Q: What is the target?

A: It is 5-carboxymethyl-2-hydroxymuconate isomerase from Geobacteraceae.

Q: Here is its sequence: MNVNIISKSNVKGEVLDLLAKELPAILSGVLEIAGGKLAVLKPEQVSIAFSEASPRDVGQDIRILVLARINEHRVRAKNVHAGEILEKVVALISGSGVEYSVNVRLYFTEIGMAQHLPGAE

And here is the starting design, a 79-residue minibinder: MAHLYRKERALKRELRRQVRKSPEKMEAADELFAELRRKLDAGEPIEAMDIDPWFSGEPLDGMRQQLLAWAREVNRAQQ

Modelled complex:
């Protein structure tokens, strides 16, 4: 699962640190289907890239784009899942002293993957 | 129908081979295929929701896709 977080320059670094720390568990918890006994969705399967918005960017202060593997349950529940993630993110960052606008978008697709891990056996 | 039973057995063997070092996943594989066999024998449709919940994470996606493809073949044969 791949996540891109686009944040305006006025977003505090401590808010982004909270997202880096806690968002993997939020996403894996919301998107986990009970009984994934053969292949469990774990926080360690979530990767996050952070980007700073250009001064010309239009949109919310924090934009969270999630790419996850498609299945029928996720497609049917996409707006519910987006709402749950948004709720948890807003609660997570609420202690910063600044009210940031947040947008969450979920993209479900088939994913091809390969990787090279130097030094692995 | 006989070829679909052969494919089911082949998919079960391959999944068990891939997870053979995990007793918990070996048991999960047997649970999954017991239910799939029951549906196949009963002529019941095999839905994506019979397969996808076992594969919430990224590992074993090749097995998940093969099972979904096999399920579509089963459902077509039973129309």
């Amino acid at each position: 699962m791949n996540v891109n977080i686009i944040s305006k320059s006025n977003v505090k670094g401590e808010v982004l640190d909270l997202l880096a720390k806690e968002l993997p568990a939020i996403l894996s918890g919301v998107l986990e289907i009970a009984g994934g006994k053969l292949a469990v969705l774990k926080p360690e399967q979530v990767s996050i890239a952070f980007s700073e918005a250009s001064p010309r960017d239009v949109g919310q202060d924090i934009r969270i784009l999630v790419l996850a593997r498609i299945n029928e349950h996720r497609v049917r529940a996409k707006n519910v899942h987006a709402g749950e993630i948004l709720e948890k993110v807003v609660a997570l960052i609420s202690g910063s002293g600044v009210e940031y606008s947040v947008n969450v978008r979920l993209y479900f697709t088939e994913i091809g993957m390969a990787q090279h891990l130097p030094g692995a056996e | 129908m006989a070829h679909l039973y052969r494919k089911e057995r082949a998919l079960k063997r391959e999944l068990r081979r891939q997870v053979r070092k995990s007793p918990e996943k070996m048991e999960a594989a047997d649970e999954l295929f017991a239910e799939l066999r029951r549906k196949l024998d009963a002529g019941e449709p095999i839905e994506a929701m019979d397969i996808d919940p076992w594969f919430s994470g990224e590992p074993l996606d090749g097995m998940r896709q093969q099972l979904l493809a096999w399920a579509r073949e089963v459902n077509r044969a039973q129309q």

Where do they meet?

A: The site centers on a target loop running from E32 to K42, with R69 through R74 alongside. Binder residues 53 to 60, the end of helix 3 and the following loop, lie against it. All structures and effects here come from computation, not experimental measurement.

Q: Taking the start as the reference, what does R64F do?

A: It is computed to be unfavorable. Binder R64, in helix 4, forms a salt bridge with target E110, despite sitting near the positive target R69. Phenylalanine cannot make that bridge, which may matter, but the design has no reliably modelled pose to inspect.

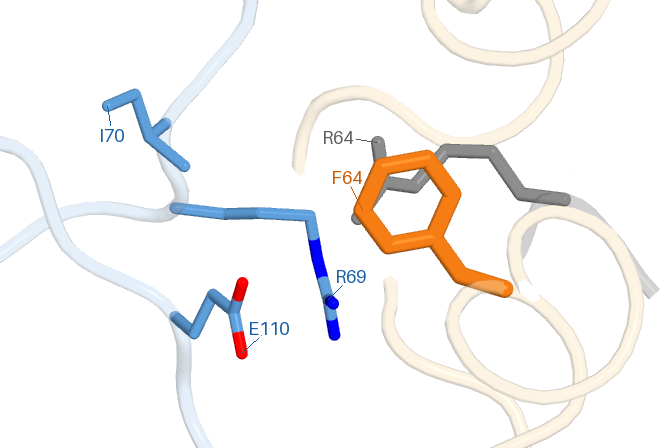
R64F is shown with target R69, I70 and E110, with the old side chain gray, the new one orange and target residues blue. Only one of the repeated predictions is pictured each time, with dashes for its possible hydrogen bonds; the text follows the consensus of the predictions, so the two can differ.

Q: What about P59E, in the binder loop?

A: Predicted affinity increases, and this design becomes the reference. The proline rests against target A39, whereas the glutamate only grazes target A39, V40 and Q45. Elsewhere, binder K25 gains a hydrogen bond to the target L38 backbone, and binder E58 settles against target Q45. Removing the rigid proline may let the loop fit better.

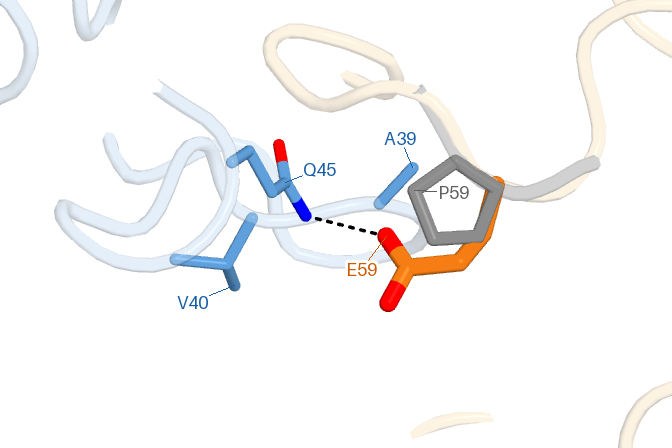
P59E is shown with target A39, V40 and Q45.

Q: And the charge reversal K21E?

A: Predicted affinity is essentially unchanged, so the mutation is not kept. Neither side chain makes a lasting target contact from this binder loop position.

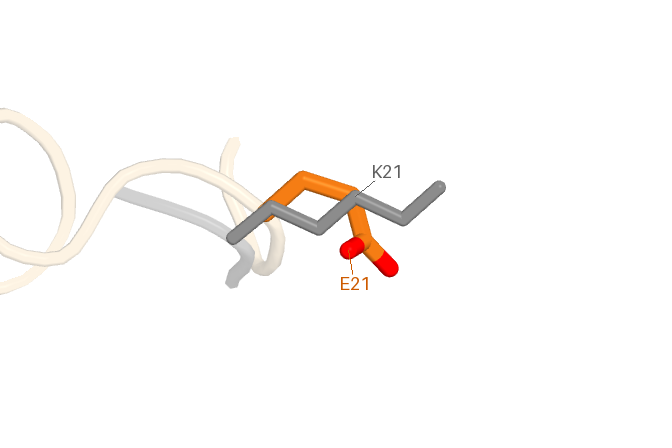
K21E is shown, with no target residue near enough to draw.

Q: How does F55V fare?

A: It is predicted to bind much more weakly. In the binder loop, F55 lies against target L38 and A39, and its backbone hydrogen-bonds to target R69. No dependable pose emerges with valine, which may be too short to cover that nonpolar patch.

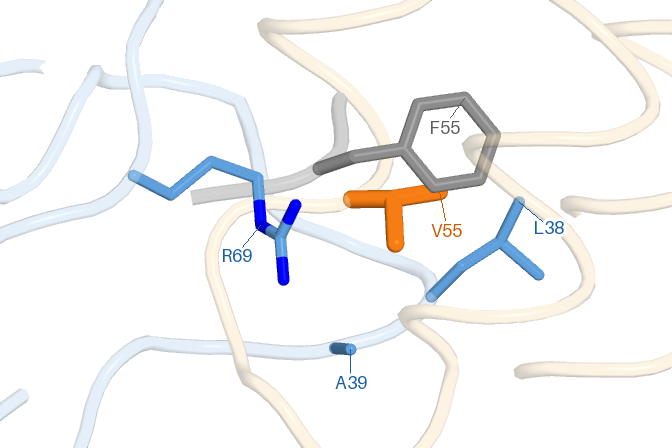
F55V is shown with target L38, A39 and R69.

Q: What happens next door with S56V?

A: This design is expected to be a stronger binder and becomes the reference. The serine hydrogen-bonds to target E32 and the target I33 backbone. Valine gives up those bonds and nestles among target E32, I33 and L41. Its backbone still pairs with target A39 and now bonds to target R69 instead of R74. Nonpolar packing seems to be worth more here than the hydroxyl's bonds, which water could also supply.

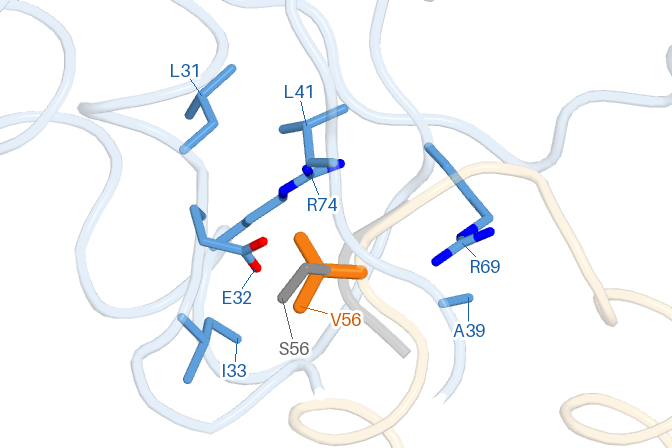
S56V is shown with target residues including E32, I33, A39, L41 and R69.

Q: What about P53A, in helix 3?

A: It is computed to be favorable and joins P59E and S56V in the reference. Both residues make the same backbone hydrogen bond with target G36. Binder L32 now reaches target L38 and binder M49 reaches target N71, while binder E59 loses a hydrogen bond to target Q45. Alanine suits a helix and may allow a small repositioning.

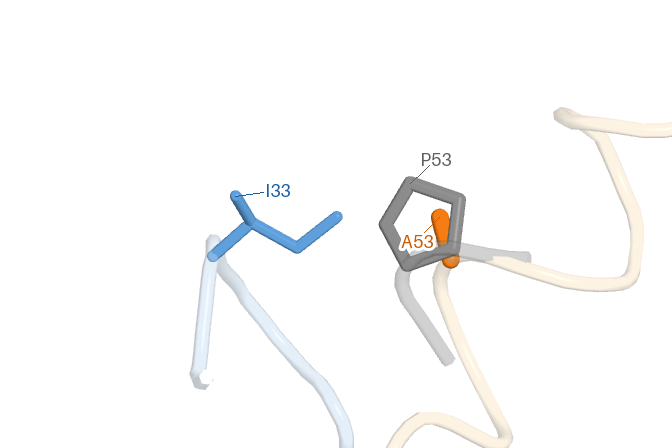
P53A is shown beside target I33.

Q: Back in the binder loop, what does E58G do?

A: Predicted affinity decreases. Glycine keeps the backbone hydrogen bond to target Q45, but loses the glutamate's packing against that residue and its bond to the target M1 backbone. The side chain probably helps anchor the loop, and glycine may also make it floppier.

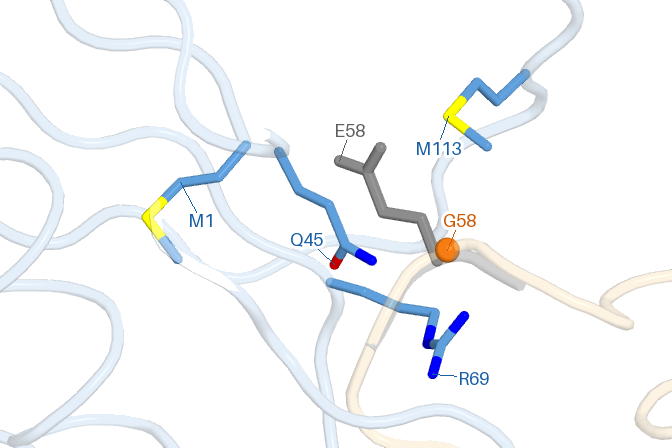
E58G is shown with target M1, Q45, R69 and M113.

Q: How does K25Y+L60Y compare with the reference?

A: The pair is predicted to bind more weakly. Binder K25, in helix 2, and L60, in the loop, both press against target L38, and the lysine also bonds to its backbone. The tyrosines only brush that region, and binder A53 loses its backbone bond with target G36. The rings may fit poorly around target L38, but neither mutation can be singled out.

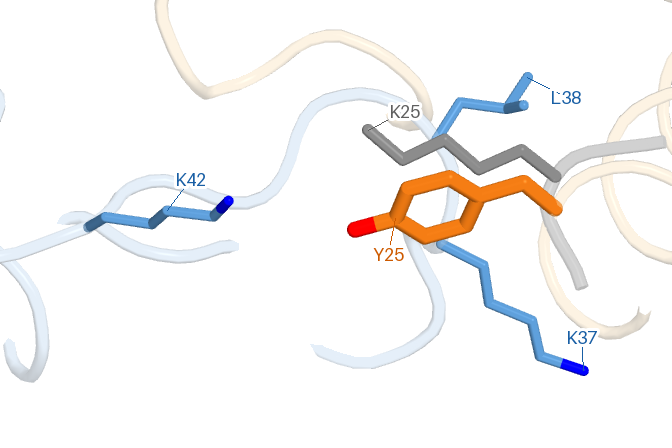
K25Y is shown with target K37, L38 and K42.

Q: And W54F, at the end of helix 3?

A: Predicted affinity stays about level, so the reference keeps tryptophan. Phenylalanine preserves the backbone bonds with target L38 and A39 and still leans on that leucine. Its packing against target K37 goes, as does the contact of binder L32 with target L38. The retained contacts appear to be the more important ones.

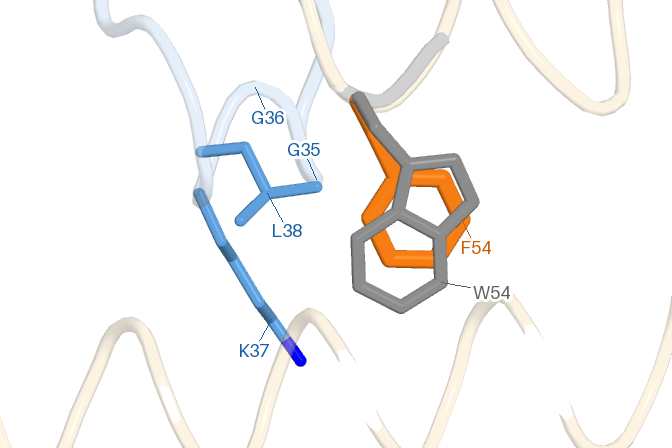
W54F is shown with target G35, G36, K37 and L38.

Q: What comes of A29V+E58H?

A: The combination is computed to be strongly unfavorable. Binder A29, in helix 2, only skims target L38, while binder E58 engages target M1 and Q45. The new design cannot be placed on the target with confidence. Losing the glutamate may contribute, given E58G, but the valine could also be responsible.

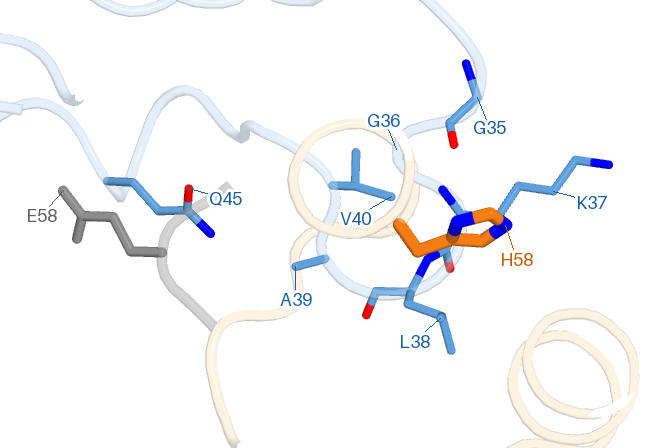
E58H is laid onto the earlier design's pose, with target G35 through V40 and Q45.

Q: What about E58K alone?

A: Predicted affinity decreases sharply, and the bound arrangement is uncertain. Lysine reverses the charge and cannot accept a hydrogen bond as glutamate can from the target M1 backbone. Together with E58G, this suggests that the acidic side chain itself is useful.

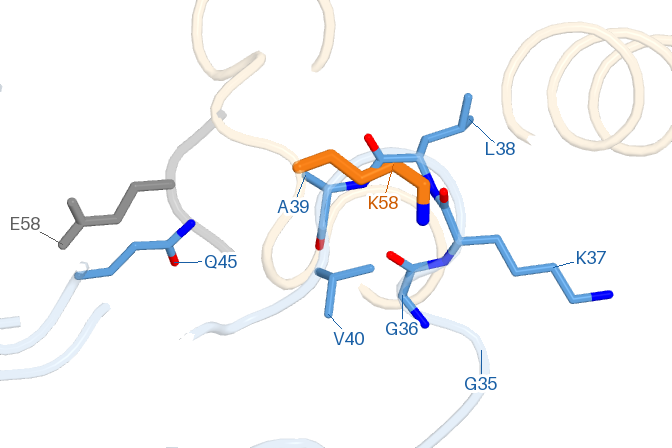
E58K is laid onto the earlier design's pose, with target G35 through V40 and Q45.

Q: Returning to helix 4, how does R64Y do?

A: It is expected to be a much weaker binder. Tyrosine still touches target R69, but the salt bridge with target E110 disappears. Binder M49 also loses contact with target N71 and E72, although binder A48 picks up the latter. Both aromatic replacements remove a like charge near target R69, and apparently neither makes up for what arginine provides.

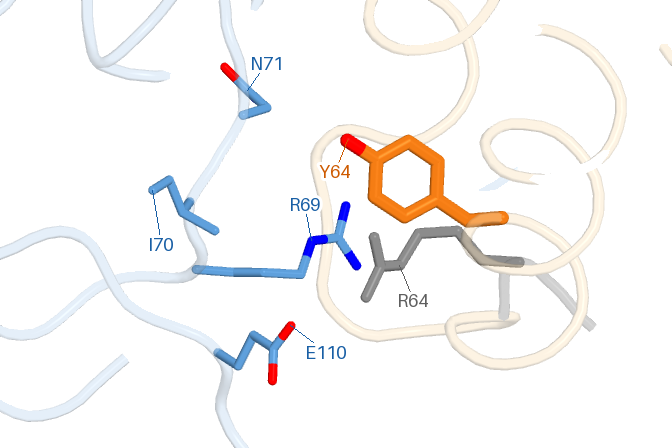
R64Y is shown with target R69, I70, N71 and E110.

Q: What does K21E+D52E do?

A: This design is predicted to bind more tightly, and both mutations enter the reference. Binder position 21 still has no stable target contact. In helix 3, binder E52 keeps the aspartate's contact with target N71 and adds a salt bridge with target R69, plausibly thanks to its extra methylene. Since K21E alone is neutral in an earlier reference, D52E is the likelier source of the gain.

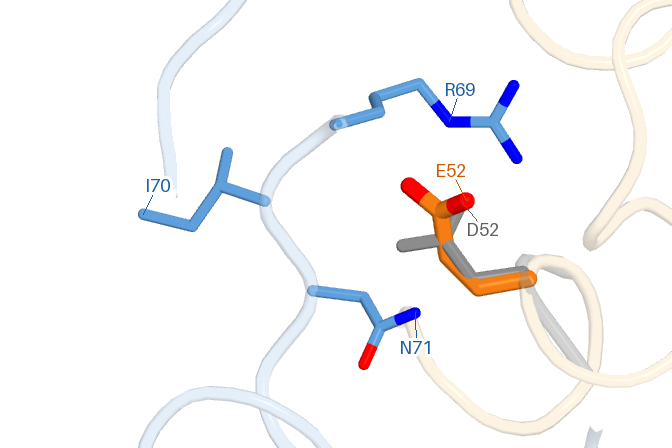
D52E is shown with target R69, I70 and N71.

Q: And Q65L, in helix 4?

A: It is computed to be roughly neutral and is not carried forward. Neither glutamine nor leucine engages the target consistently, so the added nonpolar surface presumably has nothing to cover.

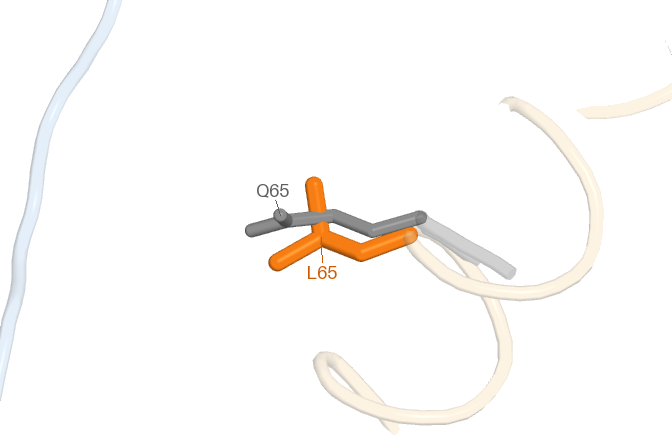
Q65L is shown, with no target residue close enough to include.

Q: What happens with F55M?

A: Predicted affinity decreases. Methionine retains the packing against target L38 and A39 and the backbone bond to target R69, so its own contacts do not explain the result. Binder D61 does lose its salt bridge with target R69. Considering valine too, the aromatic ring may help hold this region in shape.

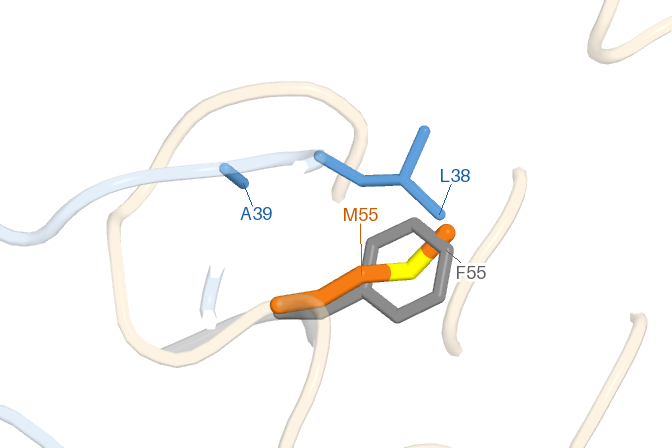
F55M is shown with target L38 and A39.

Q: What about E52L?

A: It is predicted to bind far more weakly, and no convincing pose emerges. Binder E52 touches target N71 and pairs with the charge of target R69. Leucine cannot form that salt bridge. With aspartate apparently too short, the position seems to need both reach and negative charge.

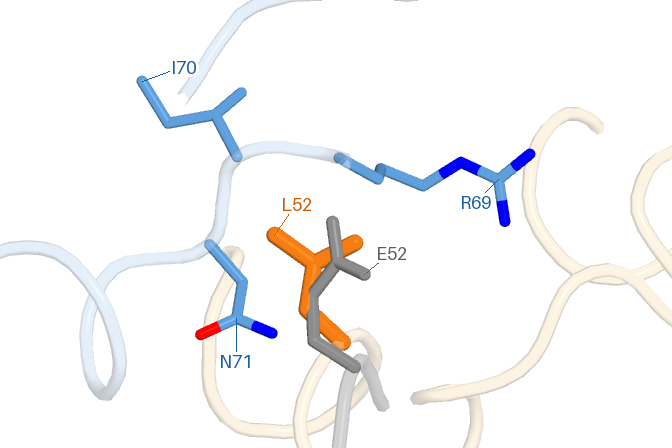
E52L is shown with target R69, I70 and N71.

Q: Which design is best overall?

A: It is the one carrying K21E+D52E+P53A+S56V+P59E. It is predicted to bind much more tightly than the start, and its interface is modelled with confidence.

Its sequence is: MAHLYRKERALKRELRRQVRESPEKMEAADELFAELRRKLDAGEPIEAMDIEAWFVGEELDGMRQQLLAWAREVNRAQQ

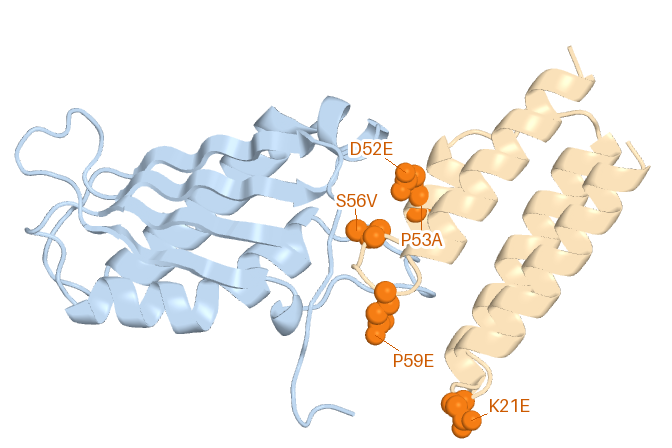
The final complex is shown with the target pale blue, the binder pale orange and side chains that differ from the start as orange spheres.

Q: So what does this target want from a binder?

A: The predictions favor a segment, binder positions 54 to 57, that pairs its backbone with target L38 and A39. Within it, they favor tryptophan or phenylalanine at 54, phenylalanine at 55, and a compact nonpolar valine at 56 against target I33 and L41. Binder L15, K25, A28, L32 and L60 further enclose target L38.

Around that core, the predictions favor binder glutamates at 52, reaching target R69, and at 58, reaching target M1 and Q45. They also prefer binder A53 and E59 to prolines, and in the final design E59 forms a salt bridge with target K42. Arginine is preferred at binder 64, although its bridge to target E110 is absent from the final model.

In the binder, they argue against aromatics at 64, valine or methionine at 55, losing the acid at 52 or 58, and paired tyrosines at 25 and 60. The single mutations at 21 and 65, outside the interface, make little predicted difference.